Student: The target is an MPN domain-containing protein from Gammaproteobacteria, possibly just one domain of it. Where does the 63-residue minibinder sit?

Target: MPRHNYPPHQPSSLNELLETAAEALAQKYKREGTFTNPNNVKEYLRLKLGSYDREVFALMLLDNQHQLIGFEELFFGTIDAASVYPREVVKAALNANAGAVIFAHNHPSGDAEPSSADRRITTRLSDALSLIDVRVLDHIVVGENCVSFAERGWI

Starting binder: RRIALAEEYRENPEEFLDLLMEQLEEIKEEIEENGGYSSRARNAFSLVRDFLKEFGEYLKENQ

Modelled complex:
Amino acid sequence: MPRHNYPPHQPSSLNELLETAAEALAQKYKREGTFTNPNNVKEYLRLKLGSYDREVFALMLLDNQHQLIGFEELFFGTIDAASVYPREVVKAALNANAGAVIFAHNHPSGDAEPSSADRRITTRLSDALSLIDVRVLDHIVVGENCVSFAERGWI
Amino acid sequence: RRIALAEEYRENPEEFLDLLMEQLEEIKEEIEENGGYSSRARNAFSLVRDFLKEFGEYLKENQ
């Protein structure tokens, strides 16, 4: 049996298709001026984060017209107050000259219900960004479906 | 390169969808011949497939 019959993995070409799909959605929403529509944001984020098998915390960086100007994956692994650094979020926002952000992270289990830690982290990061006049528009938790903090009334 | 392809969907949407669907099928066959999907690859495959279905419907409705 050839040793080059290797175990399953995510091929790089599949990652390229995910990125192509995400970019197509981003261009569609940019042209339509609807990128910050909650359903549009959820579709984009499912492509960006939905395939990870561990928690990833990411930042959608937006300008003052709420157009997407960057996407950064900042923290990997269990997301809690000890693993999330406001300093890194503030740096990402400043480097991009963002006027607003949307937080995002996935739950590999598929259950997108936010934890109490998710809510505490959101408050902590929002407080940090308010000091530099960067608006937090939402926090999206990605699972089999998505949950929006804004739709829950928490932001 | 993938950015240029994504921008081309507006000029020839059927070709964009056909190319991505063909590439996805080729990837499926390669994975199946080489021992199947990891959990992450299965999730990624499903996300691309779902995108192609929904985006295809969007493109048909906006022709």
């Amino acid at each position: 049996m050839p040793r080059h019959n290797y175990p399953p993995h995510q091929p790089s070409s599949l990652n390229e298709l995910l990125e192509t799909a995400a970019e197509a959605l981003a261009q569609k929403y940019k042209r339509e001026g609807t990128f910050t529509n909650p359903n549009n944001v959820k579709e984009y984020l499912r492509l960006k984060l939905g395939s990870y098998d561990r928690e990833v915390f990411a930042l959608m960086l937006l300008d003052n017209q709420h157009q997407l100007i960057g996407f950064e994956e900042l923290f990997f692994g269990t997301i809690d107050a000890a693993s999330v650094y406001p300093r890194e979020v503030v740096k990402a926002a400043l480097n991009a000259n963002a006027g607003a952000v949307i937080f995002a992270h996935n739950h590999p289990s598929g259950d997108a219900e936010p934890s109490s830690a998710d809510r505490r982290i959101t408050t902590r990061l929002s407080d940090a960004l308010s000091l530099i006049d960067v608006r937090v528009l939402d926090h999206i938790v990605v699972g089999e479906n998505c949950v929006s903090f804004a739709e829950r009334g928490w932001i | 390169r993938r950015i240029a392809l994504a921008e081309e969907y507006r000029e020839n949407p059927e070709e964009f969808l056909d190319l991505l669907m063909e590439q996805l099928e080729e990837i499926k066959e390669e994975i199946e011949e080489n021992g199947g999907y990891s959990s992450r690859a299965r999730n990624a495959f499903s996300l691309v497939r779902d995108f192609l279905k929904e985006f295809g419907e969007y493109l048909k409705e906006n022709q």

Tutor: Its three helices cover a largely helical site, spanning target Ser13 to Glu32 and target Glu43 to the loop around Ser51. All structures and outcomes here are computed, not measured. Each step alters the best design so far, the incumbent.

Student: Binder Ser38 has no steady target contact, and Glu54 lies near the like-charged target Glu43. How is binding affected by Ser38 to Glu with Glu54 to Gln?

Tutor: Very negatively, in the prediction. No reliable pose emerges, so contacts cannot explain the loss.

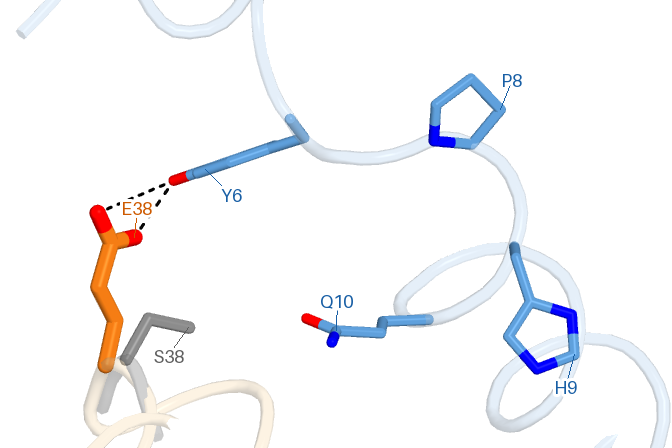
Ser38 to Glu, old side chain gray and new orange, with target Tyr6, Pro8, His9 and Gln10 in blue. Only one of the repeated predictions is pictured each time, with dashes for its possible hydrogen bonds; some don't hold up in repeat predictions, and the text doesn't count them.

Student: Arg2 forms a salt bridge with target Glu16, Arg2 and Leu20 touch target Thr20, and Val48 meets target Leu17 and Leu18. Are Arg2 to Ile, Leu20 to His and Val48 to Leu harmful or helpful?

Tutor: Very harmful, as modelled. Leu48 adds target Leu14, but Ile2 and His20 hold no steady contacts, and binder Tyr9 loses target Ala24 and Lys28. Those losses probably outweigh new hydrogen bonds to the target loop.

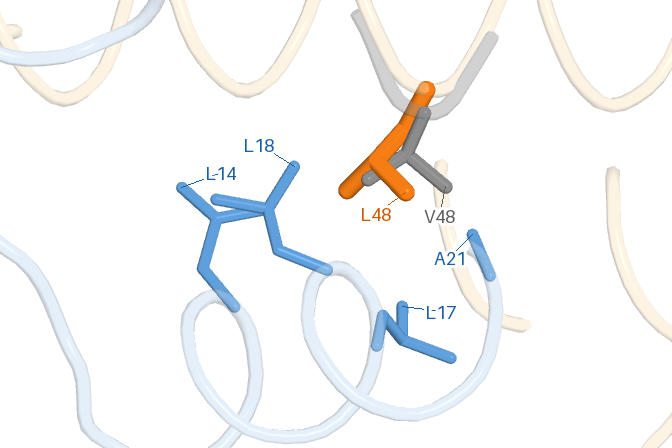
Val48 to Leu, with target Leu14, Leu17, Leu18 and Ala21.

Student: Ala6 rests against target Glu23 and Ala24, while Ala41 grazes target Leu14. Characterise the effect of Ala6 to Arg with Ala41 to Glu.

Tutor: Favourable: predicted binding improves, and this becomes the incumbent. Arg6 has no steady contact, while Glu41 packs against target Leu14. Its longer side chain may supply useful surface, though neither substitution is tested alone.

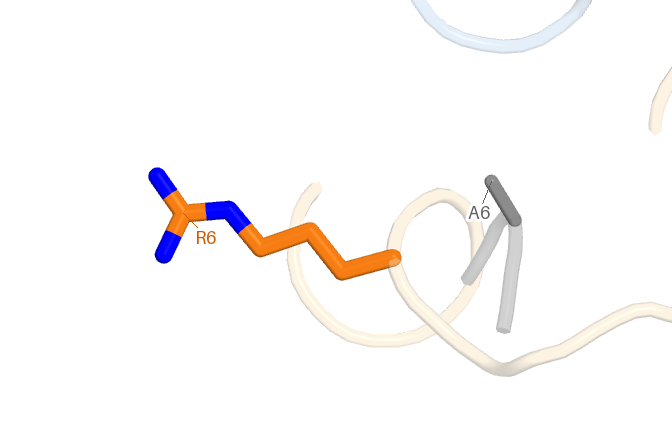
Ala6 to Arg, with no target residue near enough to draw.

Student: Phe51 contacts target Ala21, Leu25 and Leu47, and Phe55 covers target Ala24 and Leu25. In what direction, if any, would Phe51 to Leu with Phe55 to Leu move binding?

Tutor: Sharply downward, by prediction, with no dependable placement. Leucine is still hydrophobic, but two smaller side chains may underfill this patch.

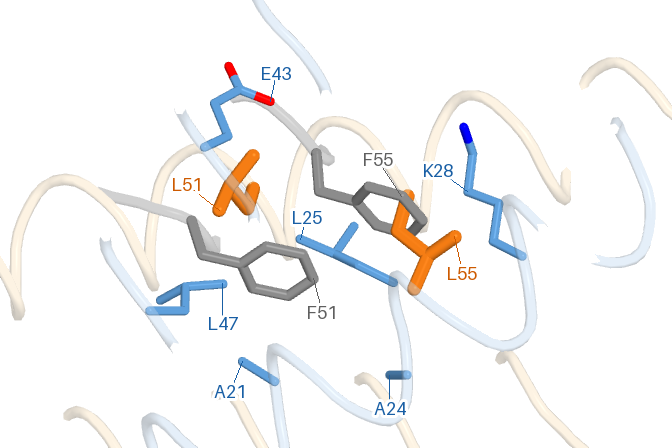
Phe51 to Leu and Phe55 to Leu, with target Ala21, Ala24, Leu25 and Leu47.

Student: Arg2 now only brushes target Pro8 and Glu16, Phe16 lies on target Thr20 and Ala24, and Glu22 has no steady partner. How do Arg2 to Ile, Phe16 to Tyr and Glu22 to Arg affect binding?

Tutor: Very negatively, as computed. The pose becomes uncertain. A hydroxyl at position 16 might disturb packing, but the blame cannot be assigned.

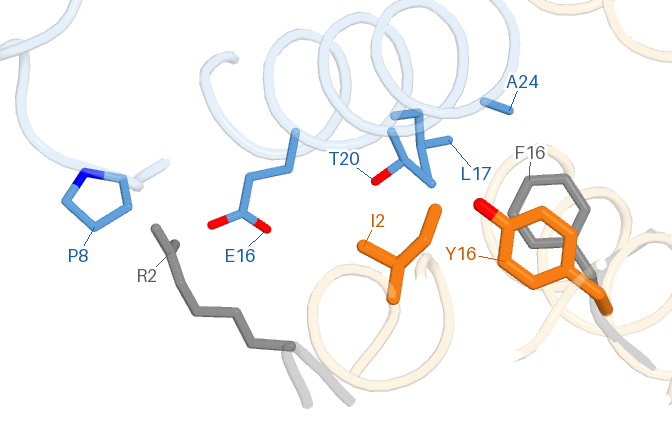
Arg2 to Ile and Phe16 to Tyr, overlaid on the earlier pose, with target Glu16, Thr20 and Ala24.

Student: Val48 touches target Leu17 and Leu18, Glu54 faces target Glu43, and Phe55 meets target Ala24 and Leu25. Do Val48 to Leu, Glu54 to Arg and Phe55 to Tyr harm or help?

Tutor: Neither, apparently: predicted binding is about the same, and the incumbent stays. Leu48 keeps both partners, and Tyr55 moves to target Lys28. Arg54 forms a salt bridge with target Glu43 but approaches target Arg46, so attraction and repulsion may cancel.

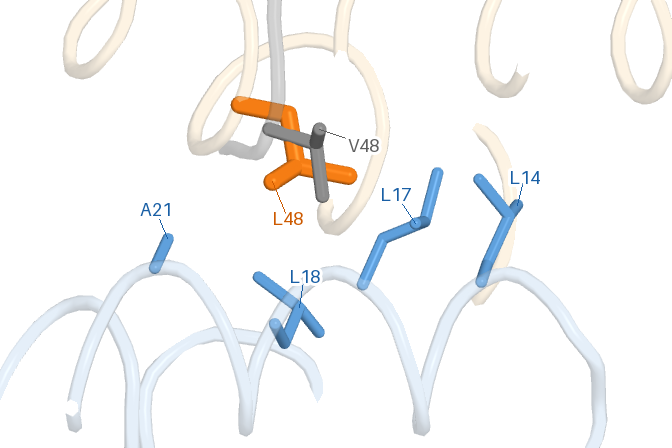
Val48 to Leu, beside target Leu14, Leu17, Leu18 and Ala21.

Student: Leu20 contacts target Thr20, Gln23 contacts target Leu17, and Glu22 lacks a partner. Characterise Leu20 to His, Glu22 to Arg and Gln23 to Arg.

Tutor: Unfavourable: modelled binding suffers. His20 hydrogen-bonds to target Thr20, and Arg23 to the backbone of target Ser12. However, binder Phe16 leaves target Thr20, and binder Tyr58 loses its hydrogen bond to target Glu32. The new polar contacts may not repay the cost of shedding water.

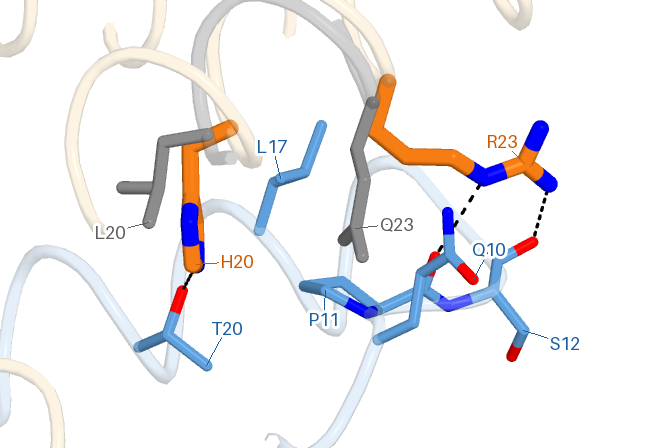
Gln23 to Arg and Leu20 to His, with target Pro11, Ser12, Leu17 and Thr20.

Student: Glu8 grazes target Gln27, Glu54 neighbours target Glu43, and Tyr58 engages target Lys28 and Glu32. Which way would Glu8 to Asn, Glu54 to His and Tyr58 to Asp move binding?

Tutor: Downward, in the prediction. Asn8 has no steady contact, His54 and Asp58 hardly reach the target, and binder Phe55 loses its packing. Removing the ring at 58 may loosen this end of the helix.

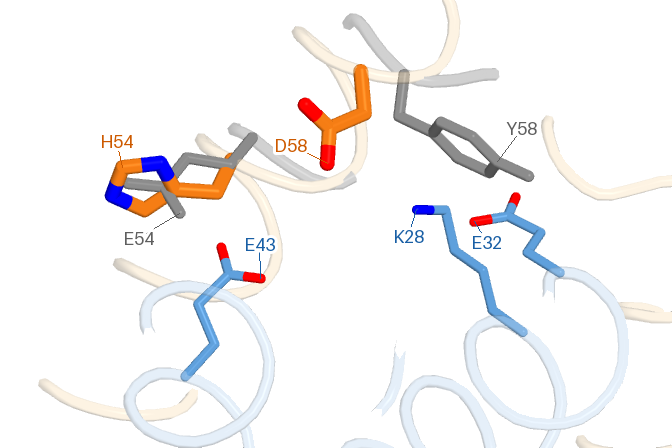
Tyr58 to Asp and Glu54 to His, with target Lys28, Glu32 and Glu43.

Student: Arg10 leans on target Arg31, Ile27 on target Ser13, Leu14 and Leu17, and Glu54 remains near target Glu43. How is binding affected by Arg10 to Tyr, Ile27 to Met and Glu54 to Gln?

Tutor: Very negatively, as modelled, despite removing two like-charge pairings. Tyr10 keeps target Arg31, Gln54 skims target Glu43, and Met27 loses target Leu17. Branched isoleucine may fit better, though the contacts hardly explain so large a drop.

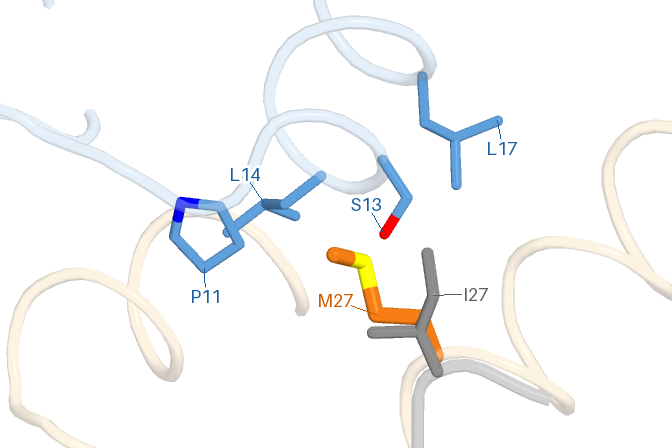
Ile27 to Met, with target Ser13, Leu14 and Leu17.

Student: Arg2 brushes target Pro8 and Glu16, and Asp50 has no steady contact. Is Arg2 to Ile with Asp50 to Arg harmful or helpful?

Tutor: Harmful, the prediction suggests. Ile2 makes only glancing contacts, while Arg50 presses against target Arg46, where the positive charges plausibly repel.

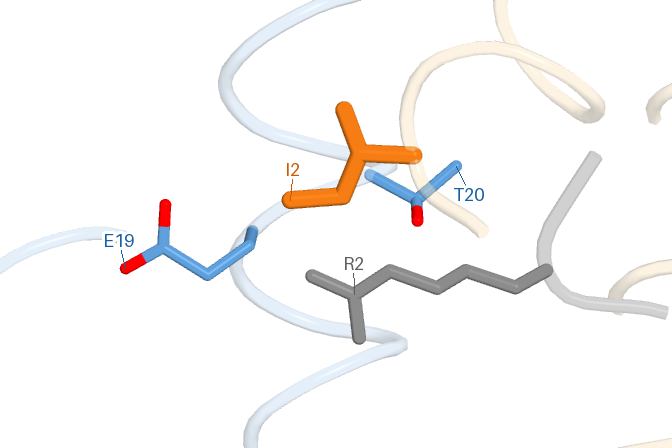
Arg2 to Ile, with target Glu19 and Thr20.

Student: Leu20 sits on target Thr20, and Val48 on target Leu17 and Leu18. Characterise a step with just Leu20 to His and Val48 to Leu.

Tutor: Strongly unfavourable: computed binding suffers. Leu48 keeps its partners, but His20 merely grazes target Leu17, and binder Phe16 and Leu47 lose some packing. Histidine is the likelier culprit, since Leu48 also appeared in the neutral step.

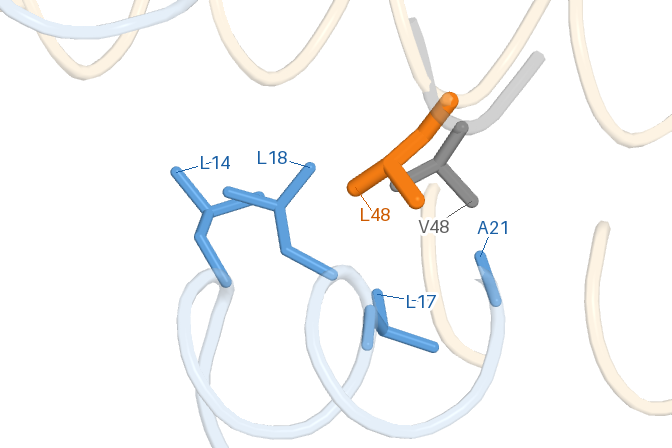
Val48 to Leu, near target Leu14, Leu17, Leu18 and Ala21.

Student: Glu8 skims target Gln27, Tyr9 lies against target Ala24 and Lys28, and Glu41 against target Leu14. Where would Glu8 to Asp, Tyr9 to Met and Glu41 to Val take binding?

Tutor: Far downward, by prediction, leaving no trustworthy pose. Losing the ring at 9 or the reach at 41 could be responsible.

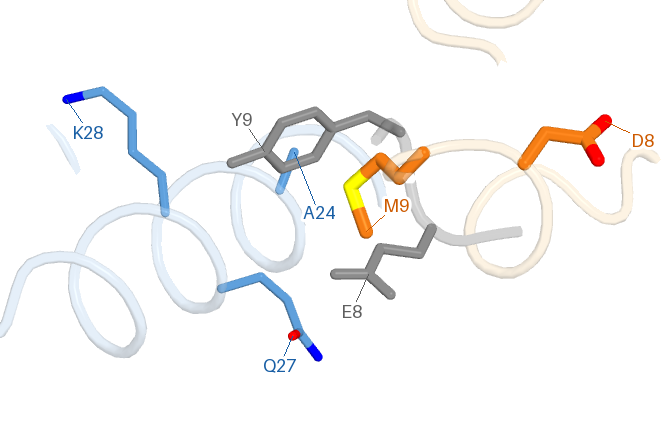
Tyr9 to Met and Glu8 to Asp, with target Ala24, Gln27 and Lys28.

Student: Leu5 touches target Thr20, and Phe45 just reaches target Leu14. How do Leu5 to Ile and Phe45 to Tyr affect binding?

Tutor: Negatively, as modelled. Ile5 adds target Glu23, Tyr45 stays marginal, and binder Phe16 loses target Ala24. The binder's own helix packing may be disturbed.

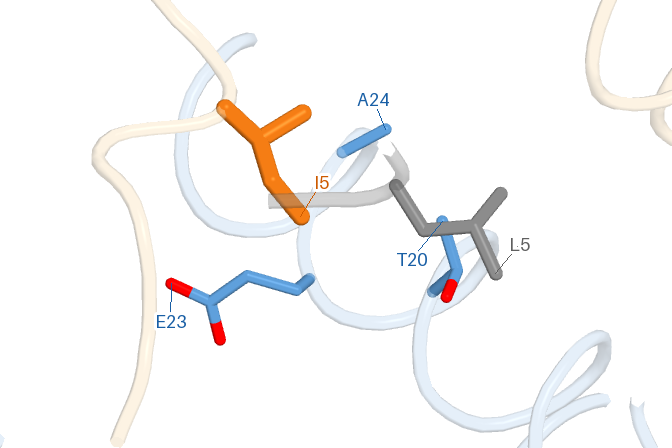
Leu5 to Ile, with target Thr20, Glu23 and Ala24.

Student: Asn43 meets target Ser51. Binder Leu47 contacts target Leu18, Arg46, Gly50 and Ser51, and Phe51 covers target Ala21, Leu25 and Leu47. Are Asn43 to Asp, Leu47 to Tyr and Phe51 to His harmful or helpful?

Tutor: Very harmful, apparently, with no convincing complex predicted. This largely hydrophobic centre probably accommodates polar groups poorly.

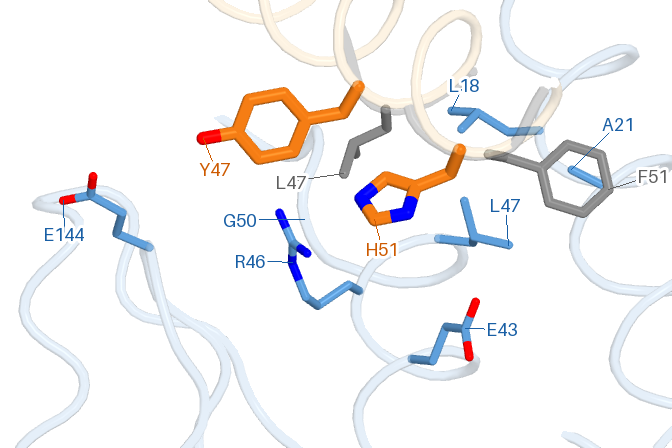
Binder Leu47 to Tyr and Phe51 to His, overlaid on the earlier pose, with target Leu18, Ala21, Arg46 and Leu47.

Student: Phe16 rests on target Thr20 and Ala24, and binder Leu47 lies between target Leu18 and the loop. Characterise Phe16 to Asn with Leu47 to Pro.

Tutor: Strongly unfavourable: predicted binding suffers, and the binder finds no clear position. Proline probably disrupts the third helix, while asparagine gives up aromatic packing.

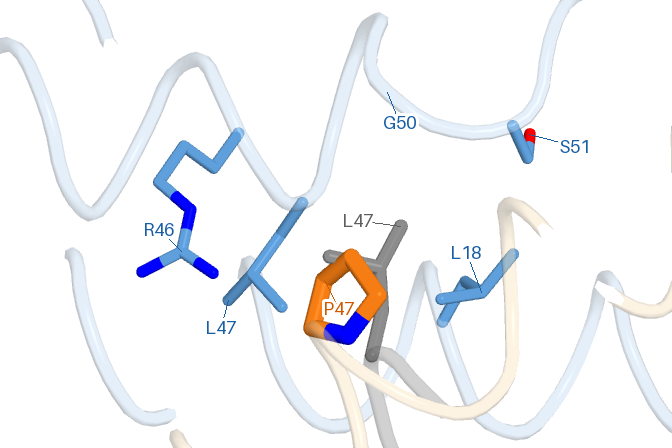
Binder Leu47 to Pro, with target Leu18, Arg46, Gly50 and Ser51.

Student: Arg10 touches target Arg31, Leu20 touches target Thr20, and Arg40 lies along target Ser51 and Tyr52. In what direction would Arg10 to Glu, Leu20 to Glu and Arg40 to Lys move binding?

Tutor: Steeply downward, as computed, without a reliable pose. Glu10 could in principle attract target Arg31, but a charge at the packed position 20 may cost more.

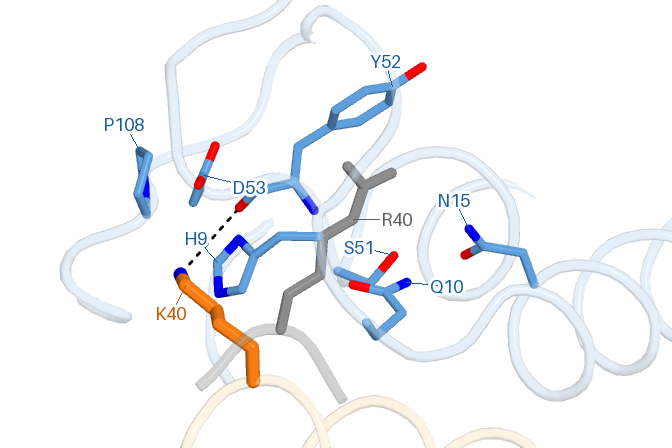
Arg40 to Lys, with target Ser51, Tyr52 and Asp53.

Student: Glu8 grazes target Gln27, and Phe16 contacts target Thr20 and Ala24. How is binding affected by Glu8 to Leu with Phe16 to Tyr?

Tutor: Very negatively, in the prediction. The pose shifts, Leu8 has no steady partner, and both Tyr16 and Phe55 lose target Ala24. Both steps containing Tyr16 fare badly, suggesting its hydroxyl fits poorly, though neither isolates it.

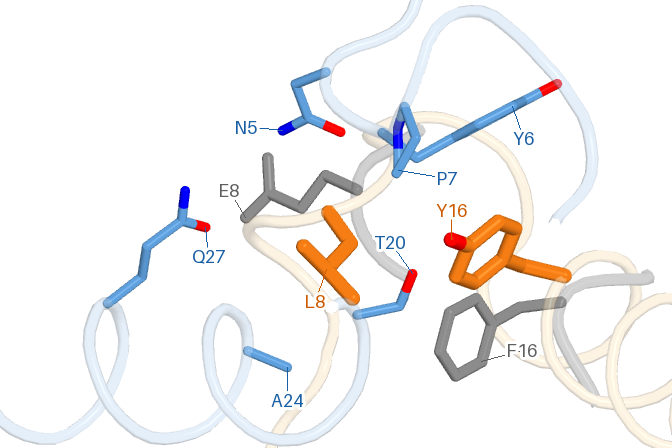
Phe16 to Tyr and Glu8 to Leu, with target Thr20, Ala24 and Gln27.

Student: Glu41 meets target Leu14, while binder Leu47 and Phe51 cover the patch around target Leu18, Ala21 and Leu25. Do Glu41 to Asp, Leu47 to Gln and Phe51 to Tyr harm or help?

Tutor: They harm modelled binding greatly, and no credible pose remains. Added polarity at 47 and 51 is again a plausible cause, although shortening residue 41 may contribute.

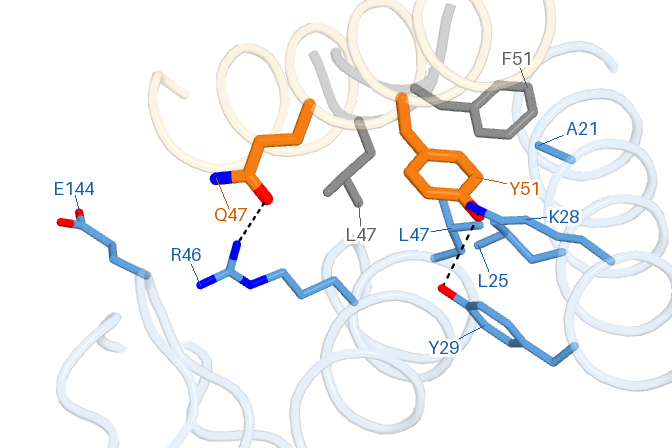
Binder Phe51 to Tyr and Leu47 to Gln, with target Ala21, Leu25, Arg46 and Leu47.

Student: Arg40 lies on target Ser51 and Tyr52, Asn43 on target Ser51, and Asn62 has no steady contact. Characterise Arg40 to Ser, Asn43 to Arg and Asn62 to Gln.

Tutor: Favourable: predicted binding improves, giving a new incumbent. Ser40 hydrogen-bonds to the backbone of target Ser51, and Arg43 to that of target Gly50, Ser51 and Tyr52. Gln62 stays unengaged. Loops expose backbone groups that suit arginine's several donors, and a small serine may leave it room, but their contributions cannot be separated.

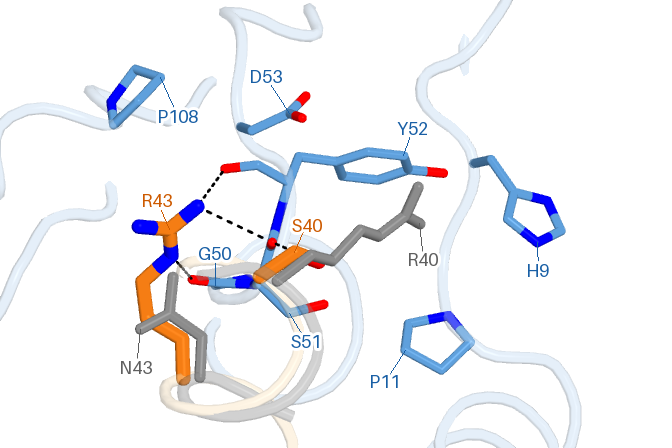
Asn43 to Arg and Arg40 to Ser, with target Gly50, Ser51 and Tyr52.

Student: Which design is best overall?

Tutor: This incumbent, predicted to bind far better than the start. It carries Ala6 to Arg, Arg40 to Ser, Ala41 to Glu, Asn43 to Arg and Asn62 to Gln.

Final binder: RRIALREEYRENPEEFLDLLMEQLEEIKEEIEENGGYSSSERRAFSLVRDFLKEFGEYLKEQQ

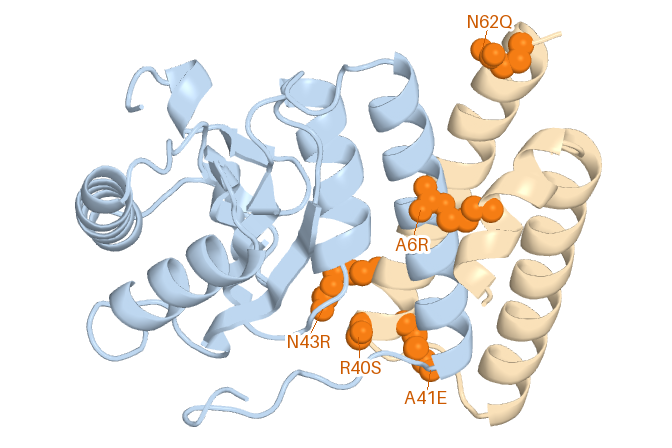
The final complex, target pale blue and binder pale orange, with side chains changed from the start as orange spheres.

Student: What does this target want from a binder?

Tutor: The predictions favour a hydrophobic centre. Binder Leu24, Ile27, Ala44, Leu47 and Val48 cover target Leu14, Leu17 and Leu18. Aromatic rings at binder 51, 55 and 58 follow the target helix from Ala21 to Lys28, and nonpolar binder Phe16 and Leu20 cover target Thr20. At the edge, they favour a side chain at 41 that reaches target Leu14, and a small polar residue at 40 with arginine at 43 to bond to the target loop's backbone.

Because the substitutions come in groups, the warnings are inferences: avoid added polarity at binder 16, 20, 47 and 51, proline within the third helix, smaller replacements for its interface rings, and positive charge at 50 beside target Arg46.